A helical lysine stands out in the binding site on this Co-chaperone DjlA N-terminal domain-containing protein from Lentisphaerota: side chains from two loops of the starting nanobody converge on it.

Target sequence: MQPFDAQRFYGEISLAVTAFFSLNDKESLLIVGDLLGCLAEEADVLAQHADTPATARYQLAYDNLATVAKKLQINELLAMLNRLAKCDSPAHTGERKRVINEILKQLDAARALHSF

Starting nanobody sequence: QVQLQESGGGLVQAGGSLRLSCAASGSVSGLLITDWDRQAPGKQRELVATIALNGKTRYADSVKGRFTISRDNAKNTVYLQMNSLKPEDTAVYYCNALIYSTPRPFSVYWGQGTQVTVSS

All structures and effects come from comparing computer predictions, not from measurement. Residues are numbered sequentially along each chain, without an antibody scheme.

The lysine, target Lys71, forms a salt bridge with binder Asp35 and a hydrogen bond with binder Asn96, while binder Ile33, Leu98 and Val108 lie against it. The nanobody's CDR1 and CDR2 loops cover target Phe20 and Phe21, and CDR3 rests along the target helix bearing Ile31, Asp34, Leu35 and Cys38. Each candidate is compared with its parent, the best design so far.

## Candidate 1: P105E

P105E lowers predicted affinity. Binder Pro105 in CDR3 rests against target Asp34, and the mutant cannot be placed reliably. Glutamate may both loosen the loop and bring like charges together.

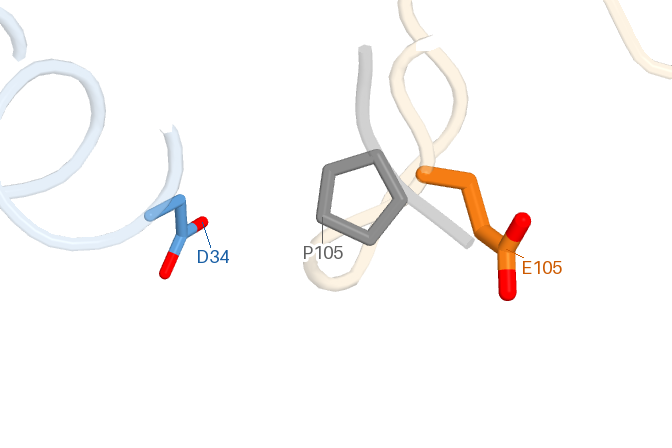
P105E beside target Asp34, with the old side chain in gray, the new one in orange and target residues in blue. In every panel, a dashed line is a polar contact in that particular model; the text goes by what most predictions agree on, which may be fewer bonds.

## Candidate 2: N54Y+Y100S

N54Y+Y100S is predicted to impair binding severely. Binder Asn54 hydrogen-bonds to the backbone of target Ala19 and Phe20, and binder Tyr100 to target Asp34. No dependable complex emerges. A bulky ring may not fit the close backbone pairing at position 54, although the two effects are not separated.

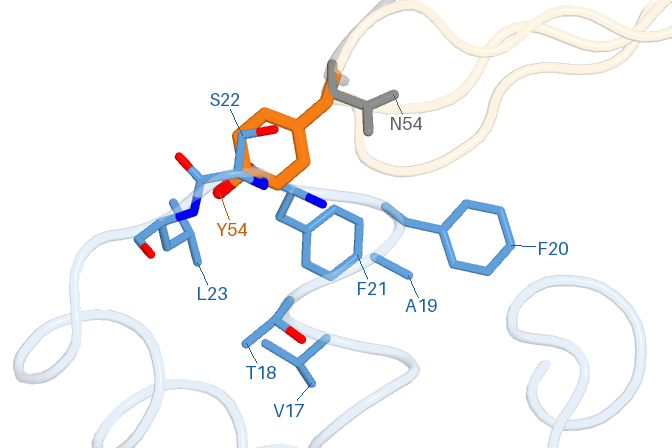
N54Y superimposed on the parent's pose, near target Ala19, Phe20 and Phe21.

## Candidate 3: L32E+Y100D

L32E+Y100D underperforms in silico. In the parent, binder Leu32 meets target Phe21, and binder Tyr100 meets target Ile31 and Asp34. The mutant's placement is uncertain, but carboxylates plausibly suit neither an aromatic surface nor an acidic neighbor.

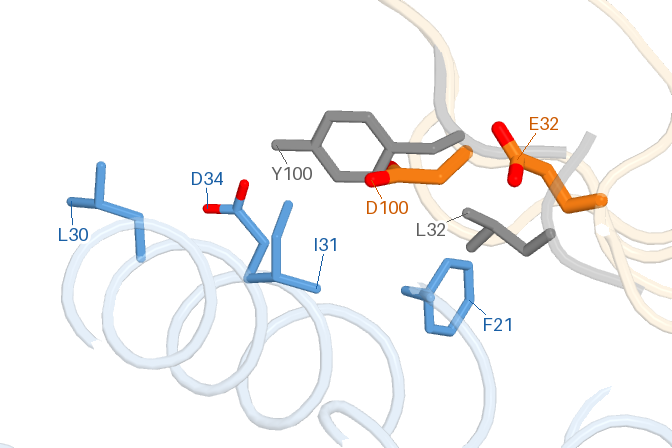
L32E and Y100D with target Phe21, Leu30, Ile31 and Asp34.

## Candidate 4: D35E+R58P

D35E+R58P is computed to be highly unfavorable. Binder Asp35 pairs with target Lys71, whereas binder Arg58 only grazes target Gln73. With no trustworthy mutant structure, either explanation remains open: the longer acid may misalign the salt bridge, or proline may distort the CDR2 backbone.

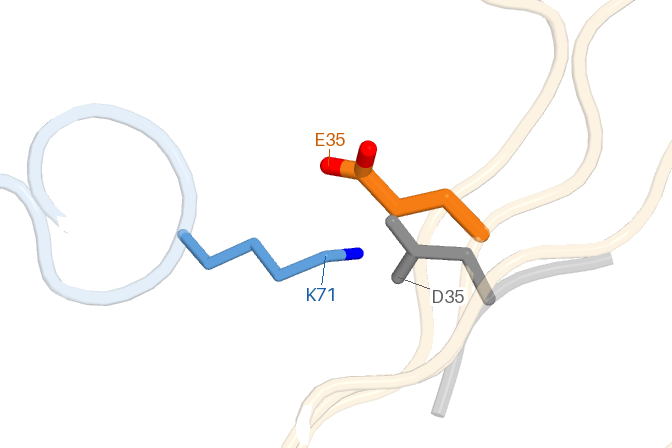
D35E beside target Lys71.

## Candidate 5: Y100L

Predicted affinity is lower with Y100L, and the binding mode is unresolved. Leucine is hydrophobic but lacks the ring and hydroxyl that binder Tyr100 presents to target Ile31 and Asp34, suggesting that those contacts help in this parent.

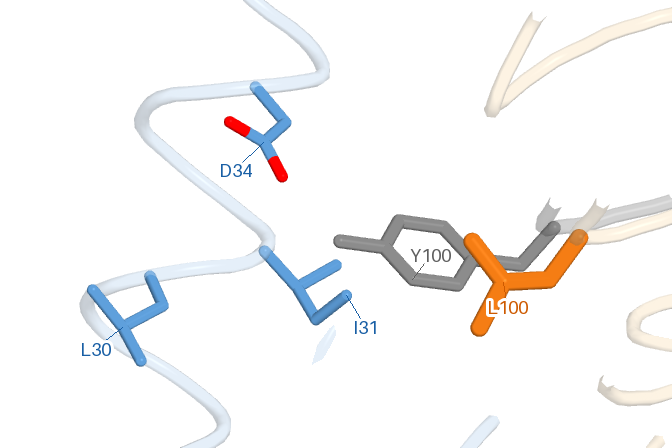
Y100L with target Leu30, Ile31 and Asp34.

## Candidate 6: A52D+Y100F

A52D+Y100F is predicted to be strongly deleterious and yields no credible pose. Binder Ala52 sits against target Phe20, where burying a charge would probably be costly. Phenylalanine at binder position 100 also lacks the hydroxyl for bonding to target Asp34, so both mutations could contribute.

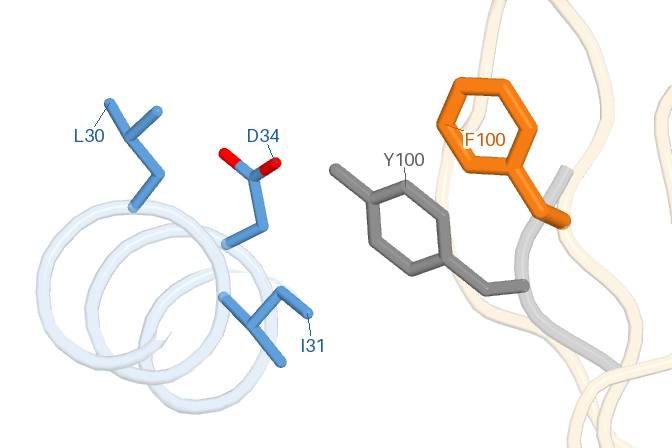
Y100F with target Leu30, Ile31 and Asp34.

## Candidate 7: Y100H

Y100H is computed to be unfavorable, so the starting design remains the parent. The mutant's contacts cannot be assigned. Histidine is aromatic and polar, but may be too short to reproduce tyrosine's hydrogen bond to target Asp34.

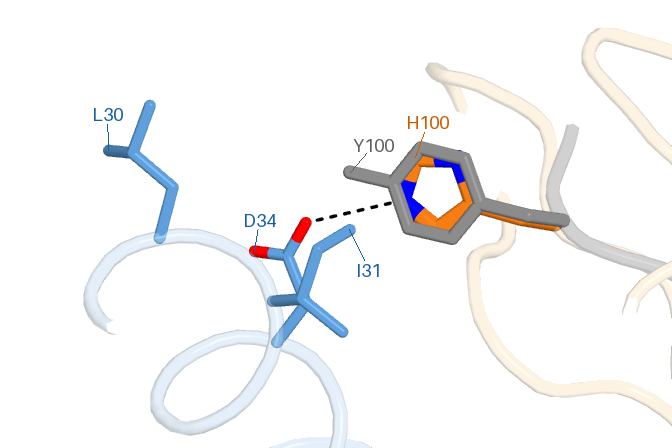
Y100H near target Leu30, Ile31 and Asp34.

## Candidate 8: G30R+F106I

G30R+F106I outperforms the parent in silico by a wide margin, and both mutations are carried forward. Binder Gly30 has no persistent contact, whereas Arg30 forms a salt bridge with target Glu27. Binder Ile106 retains target Asp34 and Leu35 but, in this model, gives up phenylalanine's contacts with Ile31 and Cys38.

Packing also shifts elsewhere: binder Ile33 moves from target Phe20 to Phe21, and binder Leu53 reaches target Leu23. The new charge pair is an appealing explanation, but neither mutation is tested alone.

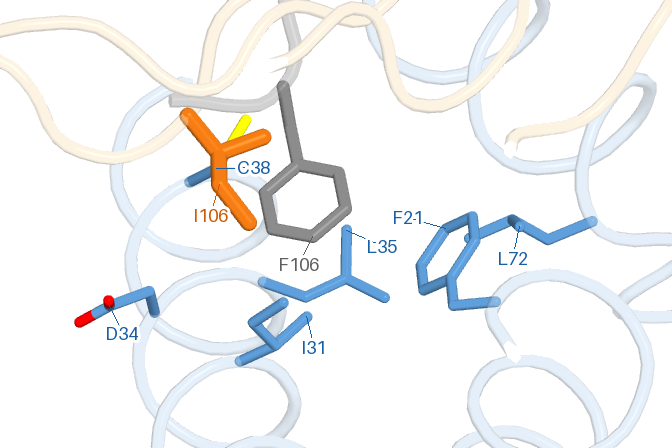
F106I among target residues including Ile31, Asp34, Leu35 and Cys38.

## Candidate 9: L32F+T34Y

With L32F+T34Y, predicted affinity is much lower. Binder Phe32 keeps target Phe21 and adds Ile31, while binder Tyr34, like threonine, only brushes target Lys71. In CDR2, however, Leu53 loses target Leu23, and Asn54 loses target Phe21 and its hydrogen bond to Ser22. The added bulk in CDR1 may displace the neighboring loop.

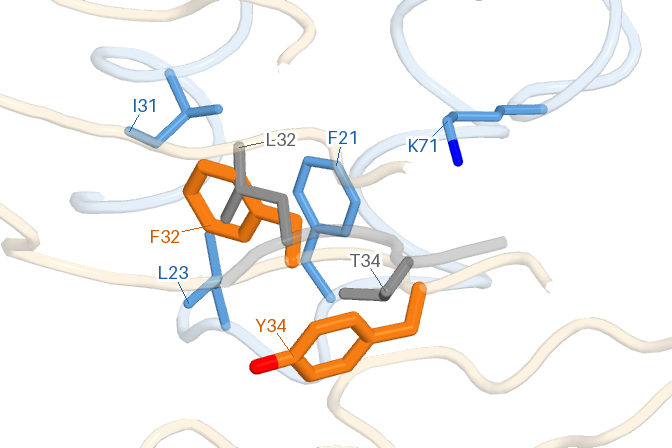
L32F and T34Y with target Phe21, Leu23, Ile31 and Lys71.

## Candidate 10: I33V+S107K

I33V+S107K is predicted to improve binding and becomes the parent. Binder Val33 keeps target Phe21 and Lys71 but drops Leu72. Binder Lys107 skims target Cys38, as serine does, and also Glu41, while binder Arg104 loses its salt bridge to that glutamate. These contacts do not explain the gain.

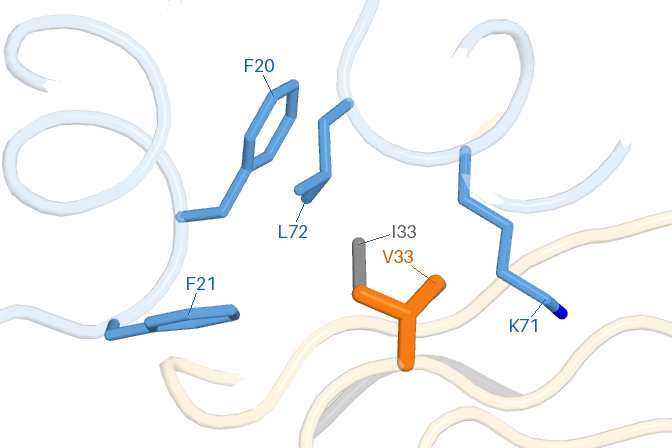
I33V with target Phe20, Phe21, Lys71 and Leu72.

## Candidate 11: L32I+L53R

L32I+L53R underperforms markedly in silico. Binder Ile32 adds target Phe20 to its contact with Phe21, but binder Arg53 hardly reaches either ring, whereas leucine lies against Phe21. Binder Asn54 also loses its backbone-to-backbone hydrogen bond with target Phe20. A looser fit of CDR2 may account for the decline.

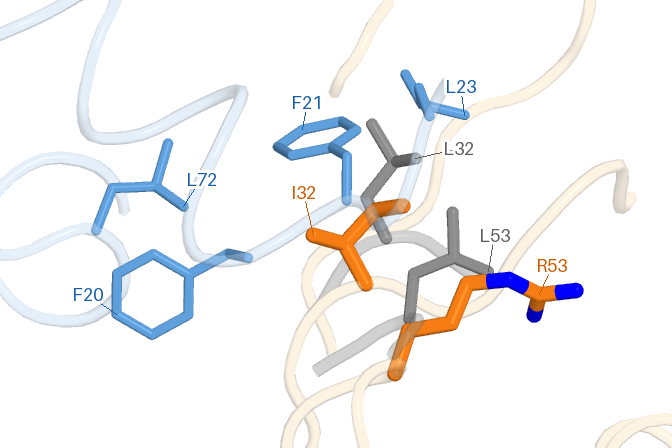
L32I and L53R with target Phe20, Phe21, Leu23 and Leu72.

## Candidate 12: R30N+I106D

Predicted affinity falls sharply with R30N+I106D, and no reliable complex is obtained. Asparagine cannot replace the salt bridge from binder Arg30 to target Glu27. Aspartate puts a negative charge where binder Ile106 touches target Asp34, Leu35 and, in the current parent, Cys38. Either change could be damaging.

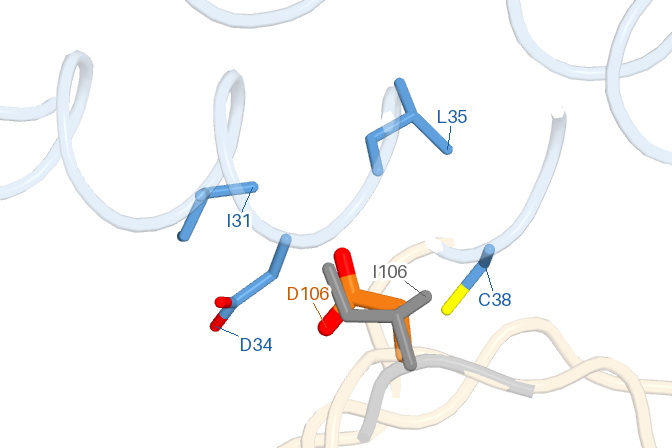
I106D with target Ile31, Asp34, Leu35 and Cys38.

## Candidate 13: L53R

L53R alone is predicted to be deleterious. Here binder Arg53 keeps contact with target Phe21 and hydrogen-bonds to the target backbone from Phe20 to Ser22. However, binder Asn54 loses target Phe21 and Ser22, and binder Val108 loses target Asn64. The new bonds apparently fail to compensate. The steeper decline in candidate 11 suggests that L32I adds a cost alongside Arg53.

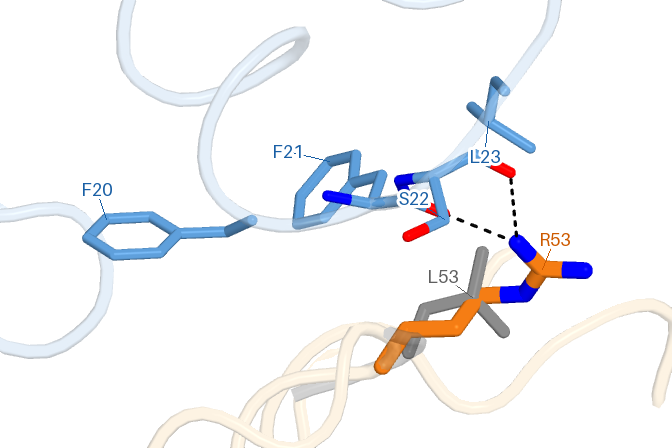
L53R with target Phe20, Phe21, Ser22 and Leu23.

## Candidate 14: I106Y

I106Y is computed to be strongly unfavorable and leaves the pose undetermined. Binder Ile106 fits against target Asp34, Leu35 and Cys38. Because the starting design accommodates phenylalanine here, a ring alone is an incomplete explanation. The hydroxyl may be hard to bury, or this parent may leave less room.

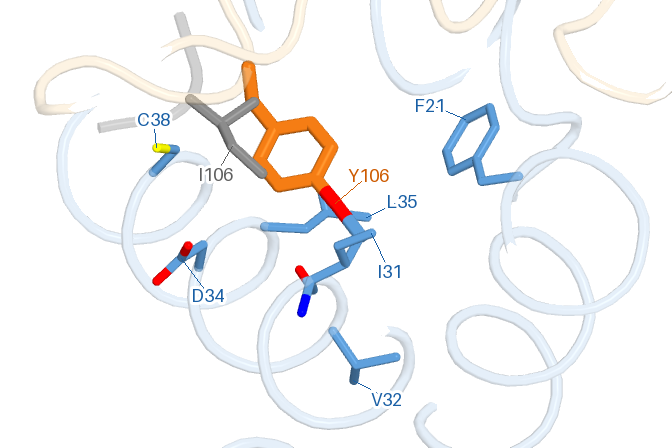
I106Y among target residues including Ile31, Asp34, Leu35 and Cys38.

## Candidate 15: T34V+R58N

T34V+R58N is predicted to be neutral and is not retained. Binder position 34 stays in marginal contact with target Lys71, and binder Asn58 gives up arginine's glancing contacts with target Phe20, Lys70, Lys71 and Gln73. Both positions appear peripheral in this parent.

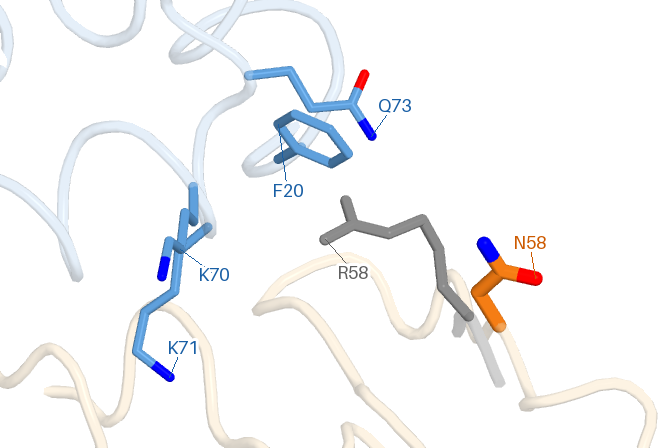
R58N with target Phe20, Lys70, Lys71 and Gln73.

## Candidate 16: K56L+N96R

K56L+N96R is predicted to impair binding greatly. Binder Lys56 lies against target Phe20, and binder Asn96 hydrogen-bonds to target Lys71. The mutant cannot be positioned with confidence. Arginine may crowd and repel the target lysine, although a cost from K56L cannot be excluded.

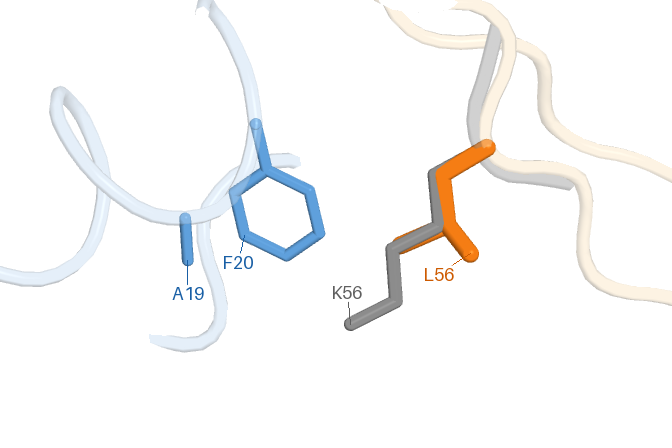
K56L superimposed on the parent's pose, beside target Ala19 and Phe20.

## Candidate 17: Y100R

Predicted affinity is higher with Y100R, which is carried forward. Binder Arg100 preserves tyrosine's contact with target Ile31 and replaces the hydrogen bond to target Asp34 with salt bridges to both Glu27 and Asp34. Elsewhere, binder Arg58 gains a hydrogen bond to the backbone of target Lys70, and the backbone of binder Asn96 loses one to target Lys71. A long cation plausibly suits this acidic patch, though removing tyrosine may itself contribute.

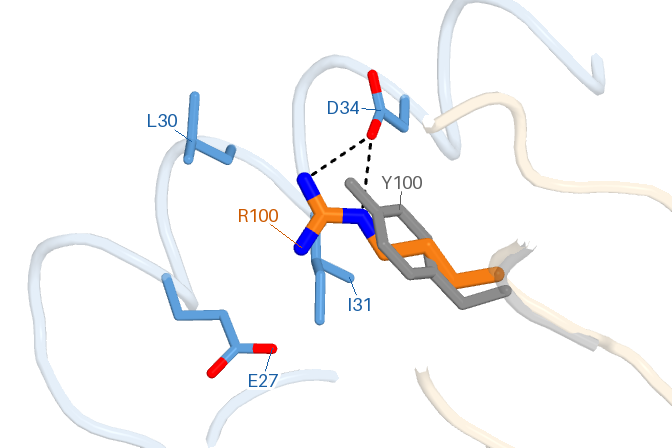
Y100R with target Glu27, Leu30, Ile31 and Asp34.

## Candidate 18: R100S

R100S leaves predicted affinity essentially unchanged, and the parent is kept. Binder Ser100 makes no lasting contact, giving up target Glu27, Ile31 and Asp34. Arginine's salt bridges therefore do not by themselves explain the preceding gain. Position 100 may matter differently once the earlier mutations are in place.

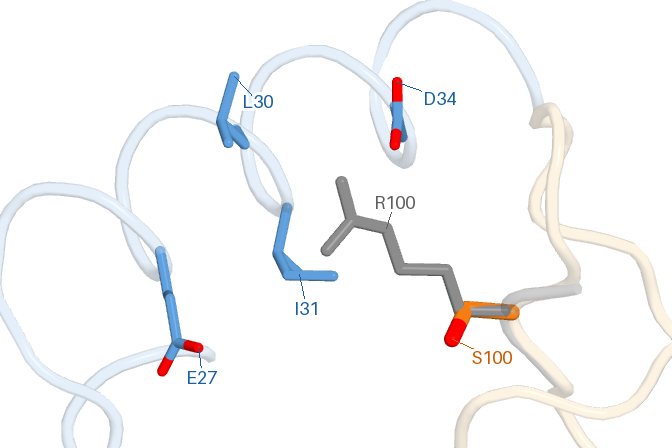
R100S with target Glu27, Leu30, Ile31 and Asp34.

## Final design and target preferences

The best design is candidate 17, which carries G30R+I33V+Y100R+F106I+S107K and has much higher predicted affinity than the start.

Final nanobody sequence: QVQLQESGGGLVQAGGSLRLSCAASGSVSRLLVTDWDRQAPGKQRELVATIALNGKTRYADSVKGRFTISRDNAKNTVYLQMNSLKPEDTAVYYCNALIRSTPRPIKVYWGQGTQVTVSS

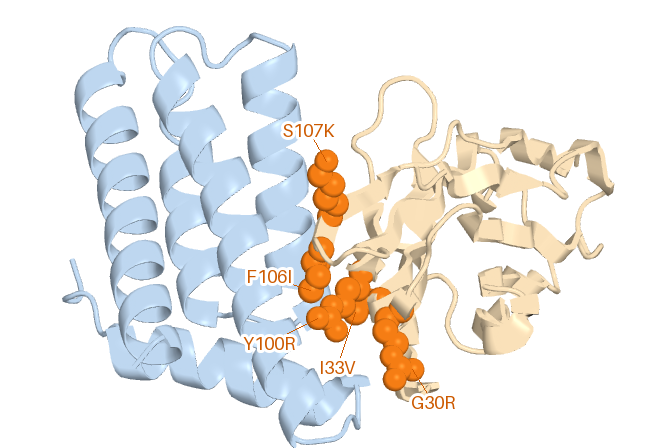
The final complex, with the target in pale blue, the binder in pale orange and side chains that differ from the start as orange spheres.

The predictions favor a binder that engages three areas. Around target Lys71, they favor the short acid of binder Asp35 and the neutral amide of Asn96, flanked by aliphatic Val33 and Leu98. Over target Phe20 and Phe21, they favor nonpolar binder Leu32, Ala52 and Leu53, with Asn54 bonding to the target backbone. Along the target helix from Glu27 to Cys38, they favor cationic binder Arg30 together with aliphatic Ile106. That pair, like I33V+S107K, is supported only as a combination. Binder position 100 appears to depend on context: tyrosine is preferred to leucine or histidine in the starting design, while arginine and serine serve about equally in the final one.

The predictions disfavor glutamate at binder position 105, arginine at 53 and tyrosine at 106. Paired mutations argue, less directly, against acids facing the hydrophobic patches, extra bulk in CDR1 or at position 54, and longer side chains at the binder's polar contacts with target Lys71. Added contacts are not computed to help when they come at the expense of those made by binder Asn54.